A helical protein surface poses a problem of fit. Its exposed hydrophobic side chains lie among polar and charged ones, so a binder must cover the former without crowding them or burying the latter unpartnered. Here the target is a bacterial four helix bundle protein and the binder is a nanobody.

Target sequence: MNSQKIRNFKNLRIWQESIELVEEIYRITKKFPKEELYGIVNQIRRSAVSLPSNIAEGFVRYHNKEFRQFLFIALASSAEVETQLIVSSKLKYITKQKLDELSENIDKLNRMIMTLIKRL

Starting nanobody: EVQLVESGGGLVQPGGSLRLSCAASGGLSSSDVMGWFRQAPGKEREFVAAILLRNGDSAYADSVKGRFTISADNSKNTAYLQMNSLKPEDTAVYYCAKISGNRNTDWGQGTLVTVSS

This is the structural model for those sequences.
């Protein structure tokens, strides 16, 4: 088990929540039309994975100034994901209800990230 | 390519106010984060405020919270920093930044704010 709990990005709620978002994005995009595999499916999955990746990379950089910068990048990535979800809803690939659910989860995640940025 | 131009800096007495503007010539995306940073002589550049353009969520350094307000007007491709209750320690060159999810960060040239009696 990891003996450096405070220094392990896997214990960060923002990392854990972002991983859950990635899992849900992969689950819902499996149902998208096959012609989108190298279109919006590829794009949204890359944007979603960028979120926990930047959180983790910033955390291991050690300095708060660098961590804050990576958290800003994560915020921008989450906005890309939400934009791509809105497009997916307008194209009828996901329901409005699913869009609203995911948008709320993204908003909660963003507020947690902003709170951390403030304390850094 | 986006170019950011800050304006609104100047000399102001303690307790005064200034409003900084950051115009983005290439436009702003709703997925961008806009930020204000500052650098006082002999010090490292430090975070001041940031806003997520998608929904207006914002964050502030503790040293400016309650005195500074960041905002954006996407129709004018401009971010703003309203600075109230200014103190001599707020004296710095203020820089605007546009931060994208692909790690692109664009910086402006800076605008000088001097708070002095």
């Amino acid at each position: 088990m990891n003996s450096q709990k405070i220094r392990n990005f896997k214990n960060l709620r923002i990392w854990q929540e972002s991983i859950e978002l990635v899992e849900e994005i992969y689950r819902i995009t499996k149902k998208f039309p096959k012609e989108e595999l190298y279109g919006i499916v590829n794009q949204i999955r890359r944007s979603a994975v960028s979120l926990p990746s930047n959180i983790a990379e910033g955390f291991v950089r050690y300095h708060n100034k660098e961590f804050r910068q990576f958290l800003f990048i994560a915020l921008a990535s989450s906005a890309e994901v939400e934009t791509q979800l809105i497009v997916s809803s307008k194209l009828k690939y996901i329901t409005k209800q699913k869009l609203d659910e995911l948008s709320e989860n993204i908003d909660k995640l963003n507020r947690m990230i902003m709170t951390l940025i403030k304390r850094l | 390519e986006v170019q950011l131009v800050e304006s609104g800096g100047g000399l102001v007495q303690p307790g005064g106010s200034l409003r900084l503007s950051c115009a983005a010539s290439g436009g702003l995306s709703s997925s961008d984060v806009m930020g204000w940073f500052r650098q006082a002589p002999g010090k490292e550049r430090e975070f001041v405020a940031a806003i997520l353009l998608r929904n207006g969520d914002s964050a502030y350094a503790d040293s400016v919270k309650g005195r500074f307000t960041i905002s954006a007007d996407n129709s004018k491709n401009t971010a703003y920093l309203q600075m109230n209750s200014l103190k001599p320690e707020d004296t710095a060159v203020y820089y605007c930044a546009k931060i994208s999810g692909n790690r692109n960060t664009d910086w402006g040239q800076g605008t000088l704010v001097t708070v002095s009696s």

Residues are numbered sequentially along each chain, not by an antibody scheme. All structures and effects below are predictions from a structural model, plausible but untested by experiment.

At the outset, the nanobody's three binding loops (CDR1 to CDR3) and part of its framework lie across the target's Phe72, Ile73, Leu75 and Ala76. Each mutant is compared with the parent sequence, meaning the best design so far, and only an improvement is carried forward.

## Mutant 1: R103W

Arg103, in CDR3, hydrogen-bonds to the target's Asn54, forms a salt bridge with its Glu57 and rests against its Phe70 and Ile73. Relative to the parent sequence, R103W makes the predicted interaction weaker. The mutant has no reliable docked position, perhaps because a rigid indole cannot follow the path of a flexible arginine.

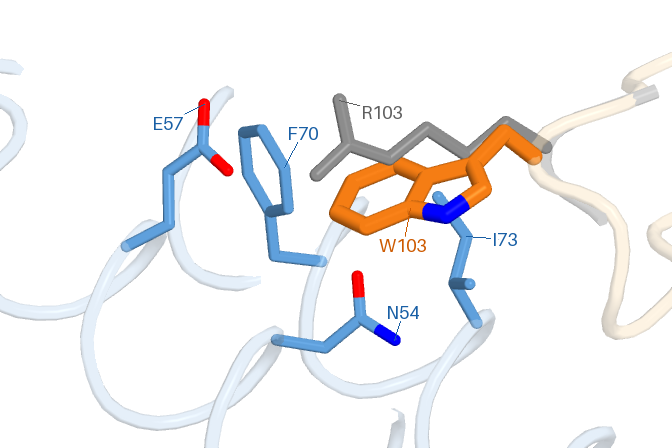
R103W near the target's Asn54, Glu57, Phe70 and Ile73, with the old side chain gray, the new one orange and target residues blue. Here and below, any dashes link polar atoms that lie close in one sampled model; the text goes by what most predictions agree on, which may be fewer bonds.

## Mutant 2: S100G

Ser100, in CDR3, only grazes the target's Ile73 and Ala76. With S100G, predicted binding improves, and this mutant becomes the parent sequence. Glycine makes equally little contact, but the binder's Leu52 now meets the target's Phe72, Leu75 and Met114, while its Thr105 loses a hydrogen bond to the target's Gln69. The benefit may be indirect and particular to this sequence.

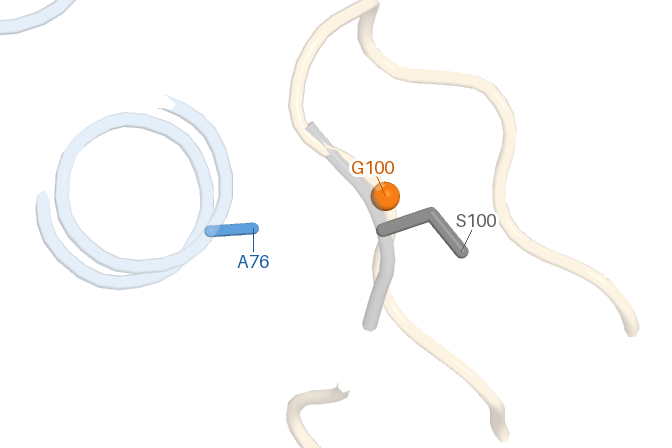
S100G beside the target's Ala76.

## Mutant 3: G100F

The new Gly100 lies just within reach of the target's Ile73 and Ala76. If G100F is made, the parent sequence is expected to remain by far the better binder. No dependable complex emerges, which suggests that there is too little room here for an aromatic ring.

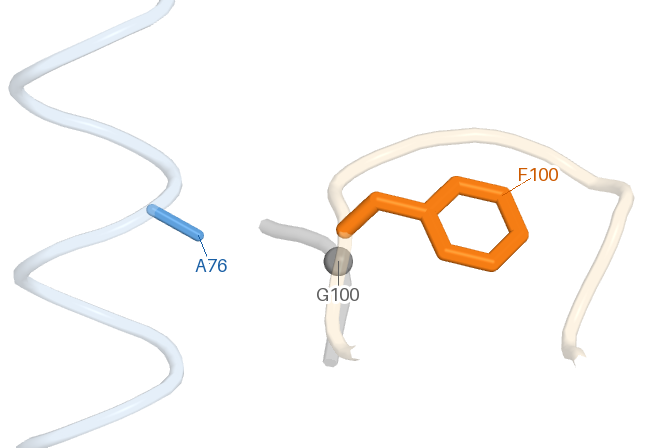
G100F, superimposed on the parent's pose, beside the target's Ala76.

## Mutant 4: L52S

Leu52, in CDR2, covers the target's Phe72, Leu75 and Met114. Modelled with the target, the L52S mutant appears to be a much weaker binder. Its placement becomes uncertain. A small, polar serine probably leaves this hydrophobic patch uncovered.

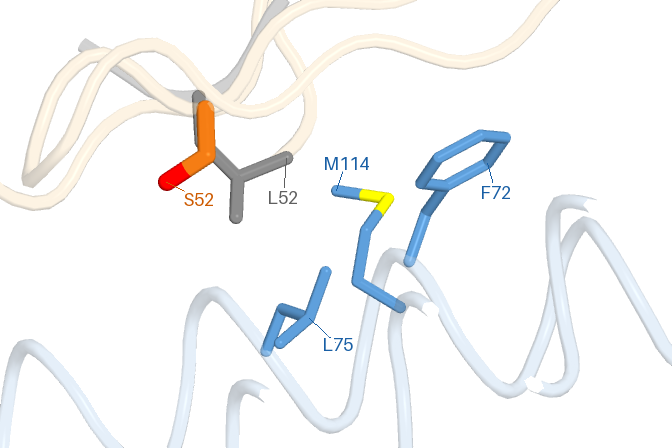
L52S with the target's Phe72, Leu75 and Met114.

## Mutant 5: R103L

Arg103 still offers a polar tip to the target's Asn54 and Glu57 and lies along its Phe70 and Ile73. R103L makes the computed interaction far weaker than the parent's. Again no binding mode can be trusted. A branched hydrocarbon may fit poorly in this partly polar space.

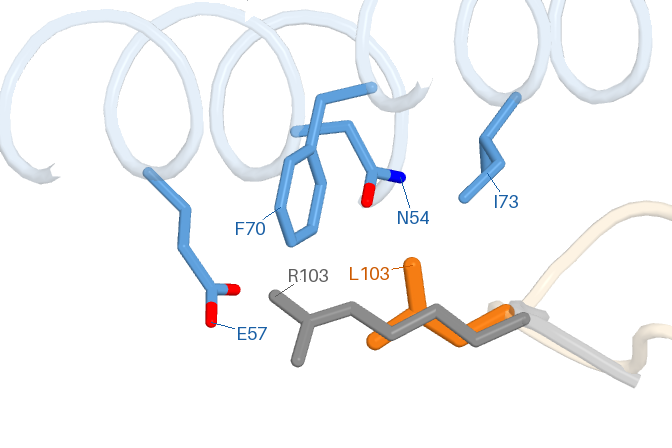
R103L among the target's Asn54, Glu57, Phe70 and Ile73.

## Mutant 6: A50M

The methyl group of Ala50, in CDR2, sits against the target's Phe72. With A50M, predicted binding suffers severely, and the nanobody finds no well-defined position. Methionine is also hydrophobic, so the likely fault is size: a long side chain could hold the two surfaces apart.

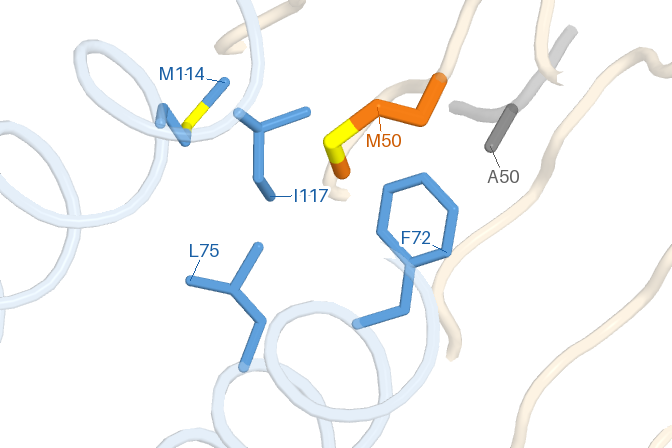
A50M near the target's Phe72, Leu75, Met114 and Ile117.

## Mutant 7: R54K

Arg54, in CDR2, forms a salt bridge with the target's Glu82. If R54K is made, the parent sequence is expected to be roughly matched, so arginine stays. Lysine pairs with both Glu82 and Asp107 of the target. The binder's Asp57 also gains a salt bridge to the target's Lys118, while its Leu52 leaves the target's Phe72. Either positive side chain seems to serve this acidic spot.

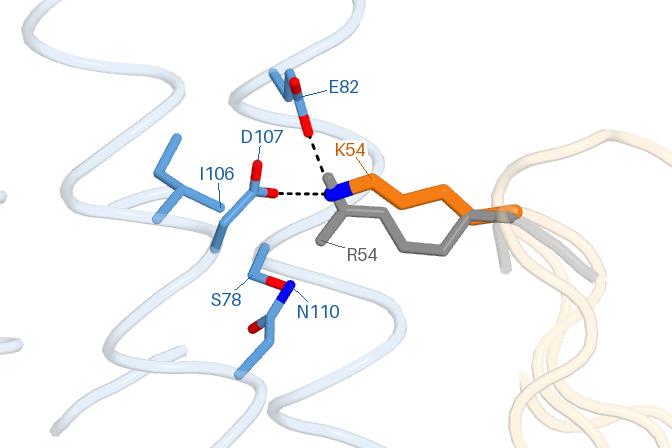
R54K with nearby target residues, including Glu82, Asp107 and Asn110.

## Mutant 8: D32Y

Asp32, in CDR1, has no consistent contact with the target. In the modelled complex, the D32Y mutant appears to bind more strongly, and it becomes the parent sequence. Tyrosine has no lasting contact either. The binder's Thr105 regains its hydrogen bond to the target's Gln69, and its Leu52 slips off the target's Phe72. The contacts do not clearly explain the gain, though altered loop shape or the loss of a negative charge might contribute.

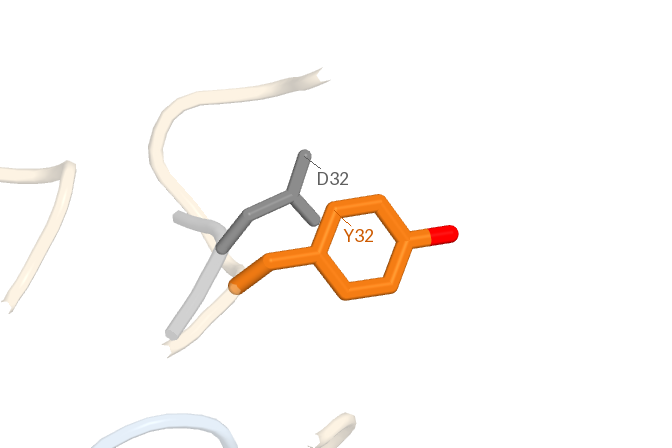
D32Y, with no target residue close enough to be shown.

## Mutant 9: T105Y

Thr105, in CDR3, hydrogen-bonds to the target's Gln69. Relative to the parent sequence, T105Y leaves the predicted interaction about as strong, and threonine is retained. Tyrosine bonds to the backbone of Gln69 and lies against that residue and the target's Ile73, while the backbone of the binder's Gly101 gains a hydrogen bond to the target's Glu80. Preserving a polar link to Gln69 may matter more than adding surface.

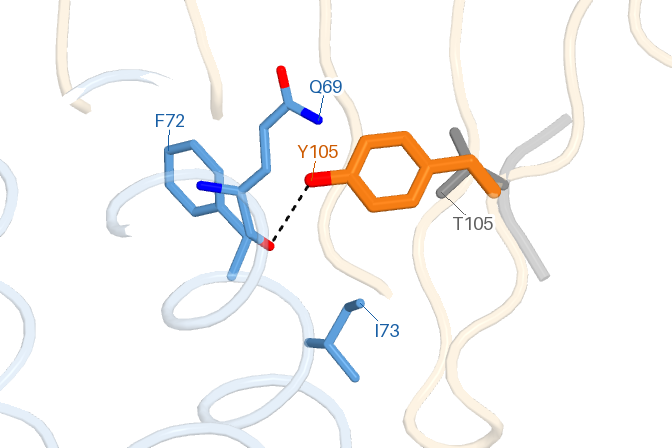
T105Y beside the target's Gln69, Phe72 and Ile73.

## Mutant 10: S58Y

Ser58, in CDR2, makes only glancing contact with the target's Met114 and Lys118. With S58Y, computed binding is essentially unaffected, and serine stays. The tyrosine is just as loosely engaged, so this position probably lies at the rim, where a ring finds little to bury.

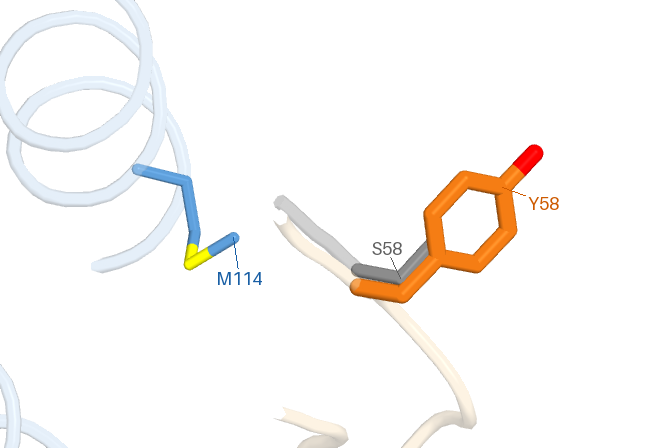
S58Y near the target's Met114.

## Mutant 11: V33L

Val33, in CDR1, fits against the target's Phe72 and Ala76. If V33L is made, the parent sequence is predicted to remain the better binder. Leucine keeps Phe72 but trades Ala76 for Leu75. The binder's Leu52 shifts from the target's Met114 to Asn110, and its Arg54 and Ile99 lose contact with the target's Ala79 and Ile73, respectively. One extra carbon seems enough to unsettle the surrounding packing.

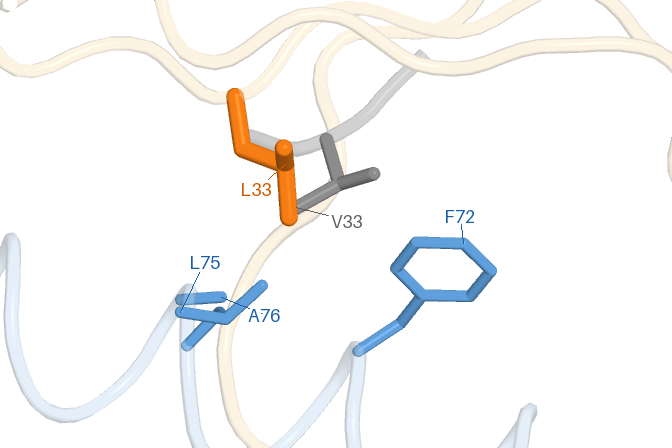
V33L against the target's Phe72, Leu75 and Ala76.

## Mutant 12: G100S

Gly100 still brushes the target's Ile73 and Ala76, and G100S restores the original residue in a nanobody that now carries Tyr32. Modelled with the target, this mutant appears to be the stronger binder, and it becomes the parent sequence. Serine remains marginally engaged. The binder's Ser31 gains contact with the target's Glu80, while its Gly101 loses a backbone hydrogen bond to the target's Ser77. Since the opposite exchange also helped, the preference may depend on residue 32, or may partly reflect uncertainty in the prediction.

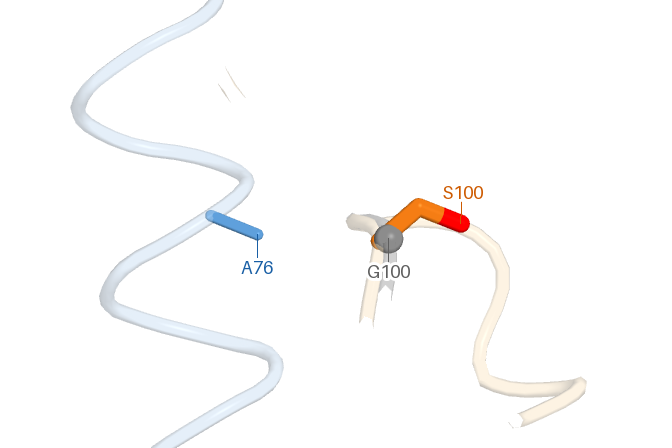
G100S beside the target's Ala76.

## Mutant 13: D57E

Asp57, in CDR2, lightly touches the target's Met114. Relative to the parent sequence, D57E weakens the predicted interaction. Glutamate keeps the charge and makes fuller contact with Met114, so the contacts offer no clear reason for the loss.

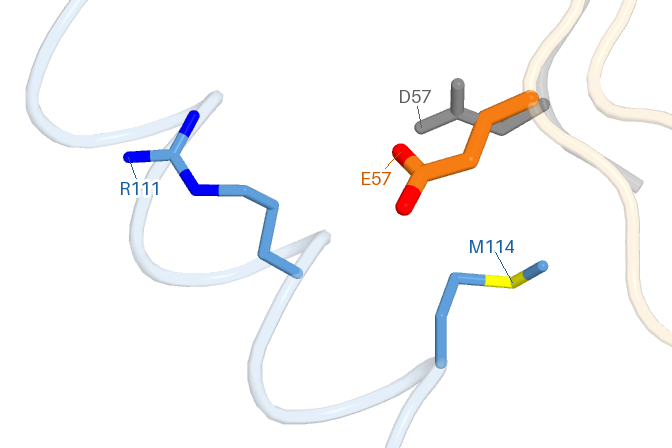
D57E near the target's Arg111 and Met114.

## Mutant 14: S31A

Ser31, in CDR1, rests against the target's Ala79 and Glu80. With S31A, predicted binding is little changed, and the parent sequence stands. Alanine keeps only the contact with Ala79, implying that the hydroxyl and the contact with Glu80 contribute little.

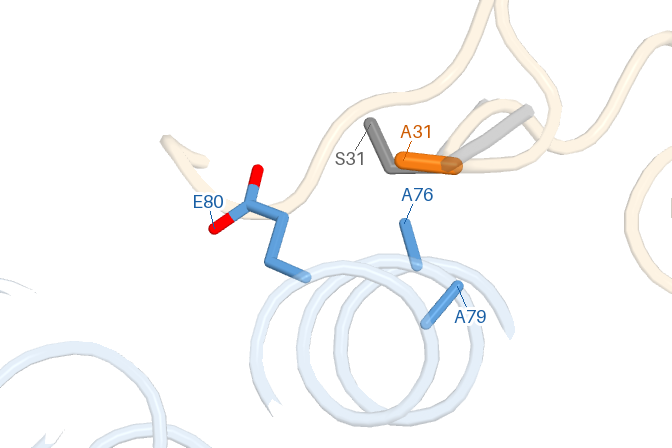
S31A beside the target's Ala76, Ala79 and Glu80.

## Mutant 15: R103I

Arg103 now hydrogen-bonds to the target's Asn54 and lies against it and the neighboring Glu57, Phe70 and Ile73. If R103I is made, the parent sequence is expected to be much the better binder. The mutant cannot be placed with confidence. As with tryptophan and leucine, nonpolar bulk seems ill suited to this space.

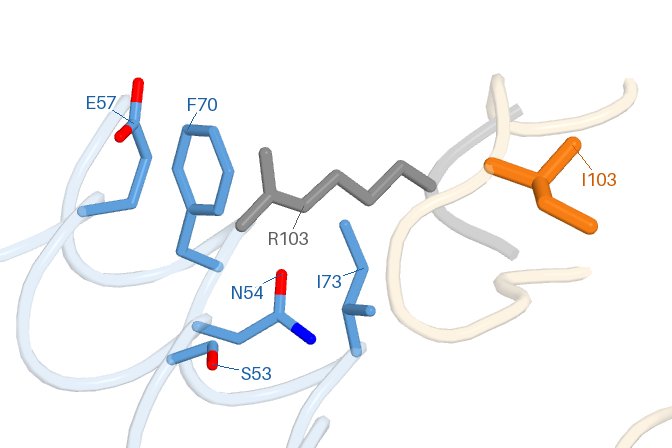
R103I, superimposed on the parent's pose, near the target's Asn54, Glu57, Phe70 and Ile73.

## Mutant 16: D57S

Asp57 again starts from slight contact with the target's Met114. In the modelled complex, the D57S mutant appears to bind more weakly. Serine settles against Met114, the binder's Leu52 moves from that residue to the target's Asn110, and its Arg54 packs against the target's Glu82. Because glutamate also fares worse, charge alone cannot explain the preference; aspartate's particular geometry may suit the loop.

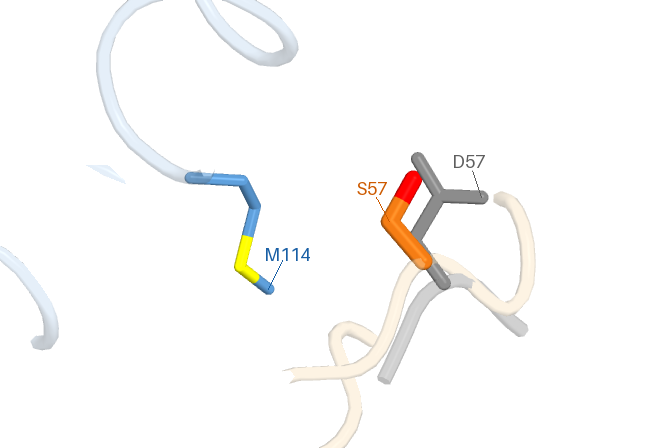
D57S near the target's Met114.

## Mutant 17: T105A

Thr105 holds its hydrogen bond to the target's Gln69. T105A makes the computed interaction far weaker than the parent's. Alanine has no stable contact. The binder's Asp57 gains packing with the target's Met114 and a salt bridge to its Lys118, and the backbone of the binder's Gly101 bonds to the target's Ser50, but these do not compensate. Threonine and tyrosine both bond to Gln69, so losing that link is the likely cost.

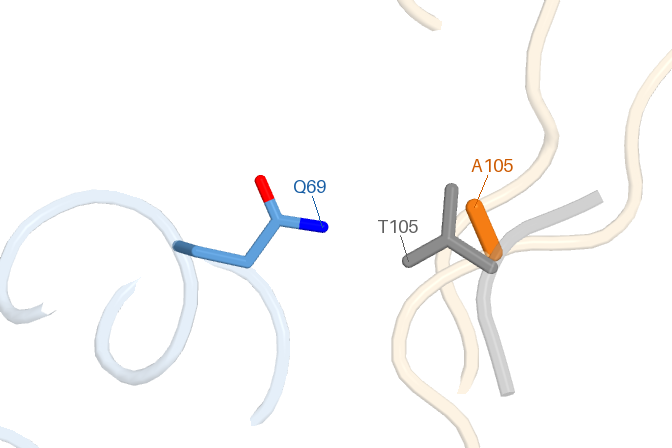
T105A beside the target's Gln69.

## Mutant 18: L52F

Leu52 at this stage contacts the target's Leu75 and Met114. With L52F, predicted binding improves, and the mutant becomes the parent sequence. Phenylalanine spans the target's Leu75, Ala79 and Asn110. The binder's Asp57 now meets the target's Met114 and pairs with its Lys118, although the binder's Ser31 loses the target's Glu80. Taken with the serine mutant, this suggests that the patch rewards a broad hydrophobic side chain.

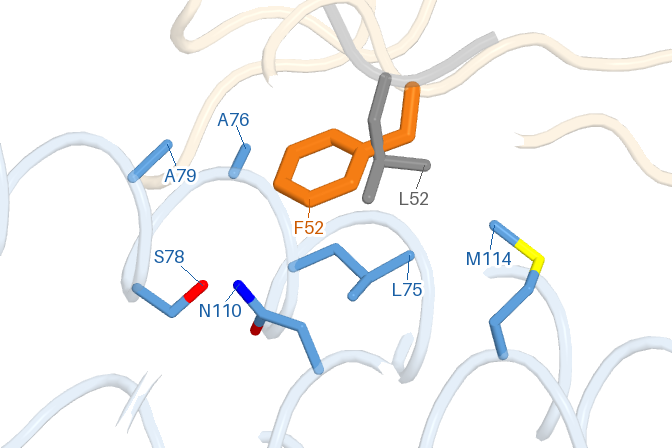
L52F among target residues including Leu75, Ala79, Asn110 and Met114.

## Mutant 19: R103G

Arg103 hydrogen-bonds to the target's Asn54 and rests on its Phe70 and Ile73. If R103G is made, the parent sequence is predicted to be about equalled, so arginine is kept. Glycine merely skims Ile73. Arginine's contacts thus seem dispensable, at least with Phe52 present, and the earlier losses here may owe more to the bulk introduced than to the bonds removed.

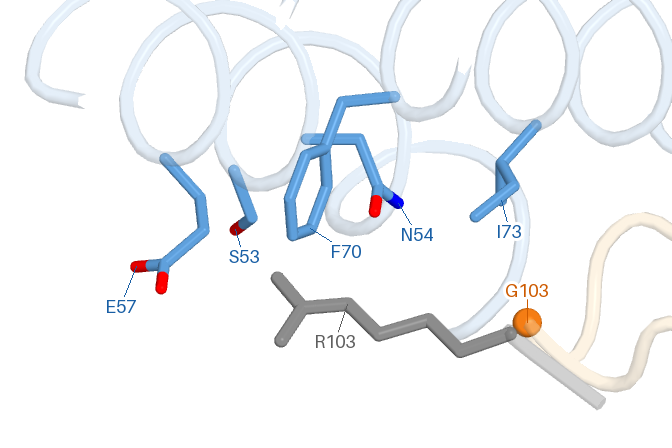
R103G near the target's Asn54, Glu57, Phe70 and Ile73.

## What the target asks of a binder

The best design carries D32Y and L52F, with position 100 back at serine. It is predicted to bind far better than the starting nanobody, through a confidently modelled interface.

Its sequence: EVQLVESGGGLVQPGGSLRLSCAASGGLSSSYVMGWFRQAPGKEREFVAAIFLRNGDSAYADSVKGRFTISADNSKNTAYLQMNSLKPEDTAVYYCAKISGNRNTDWGQGTLVTVSS

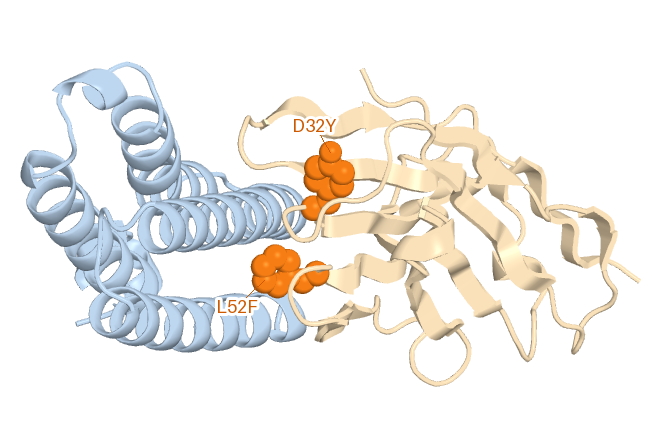
The whole complex, with the target pale blue, the nanobody pale orange and the side chains of D32Y and L52F as orange spheres.

The predictions favor close hydrophobic packing around the target's Phe72, Ile73 and Leu75, supplied by the binder's Val33, Phe47, Ala50, Phe52 and Ile99. Size matters by position: phenylalanine is best of those tried at 52, whereas 33 and 50 prefer compact valine and alanine, and 100 accepts serine or glycine. The binder's Phe47 and Ile99 were never varied, nor was its Glu44, which pairs with the target's Lys65.

Around this core, the predictions favor a binder side chain at 105 that can hydrogen-bond to the target's Gln69, arginine or lysine at 54 facing the target's Glu82, and aspartate at 57 near the target's Met114 and Lys118. Tyrosine is preferred to aspartate at 32, apparently for indirect reasons, while 31 and 58 tolerate the changes tried. The choices to avoid are added bulk at 33, 50 or 100, a small polar residue at 52, glutamate or serine at 57, alanine at 105, and a large hydrophobic side chain at 103, where even glycine is tolerated.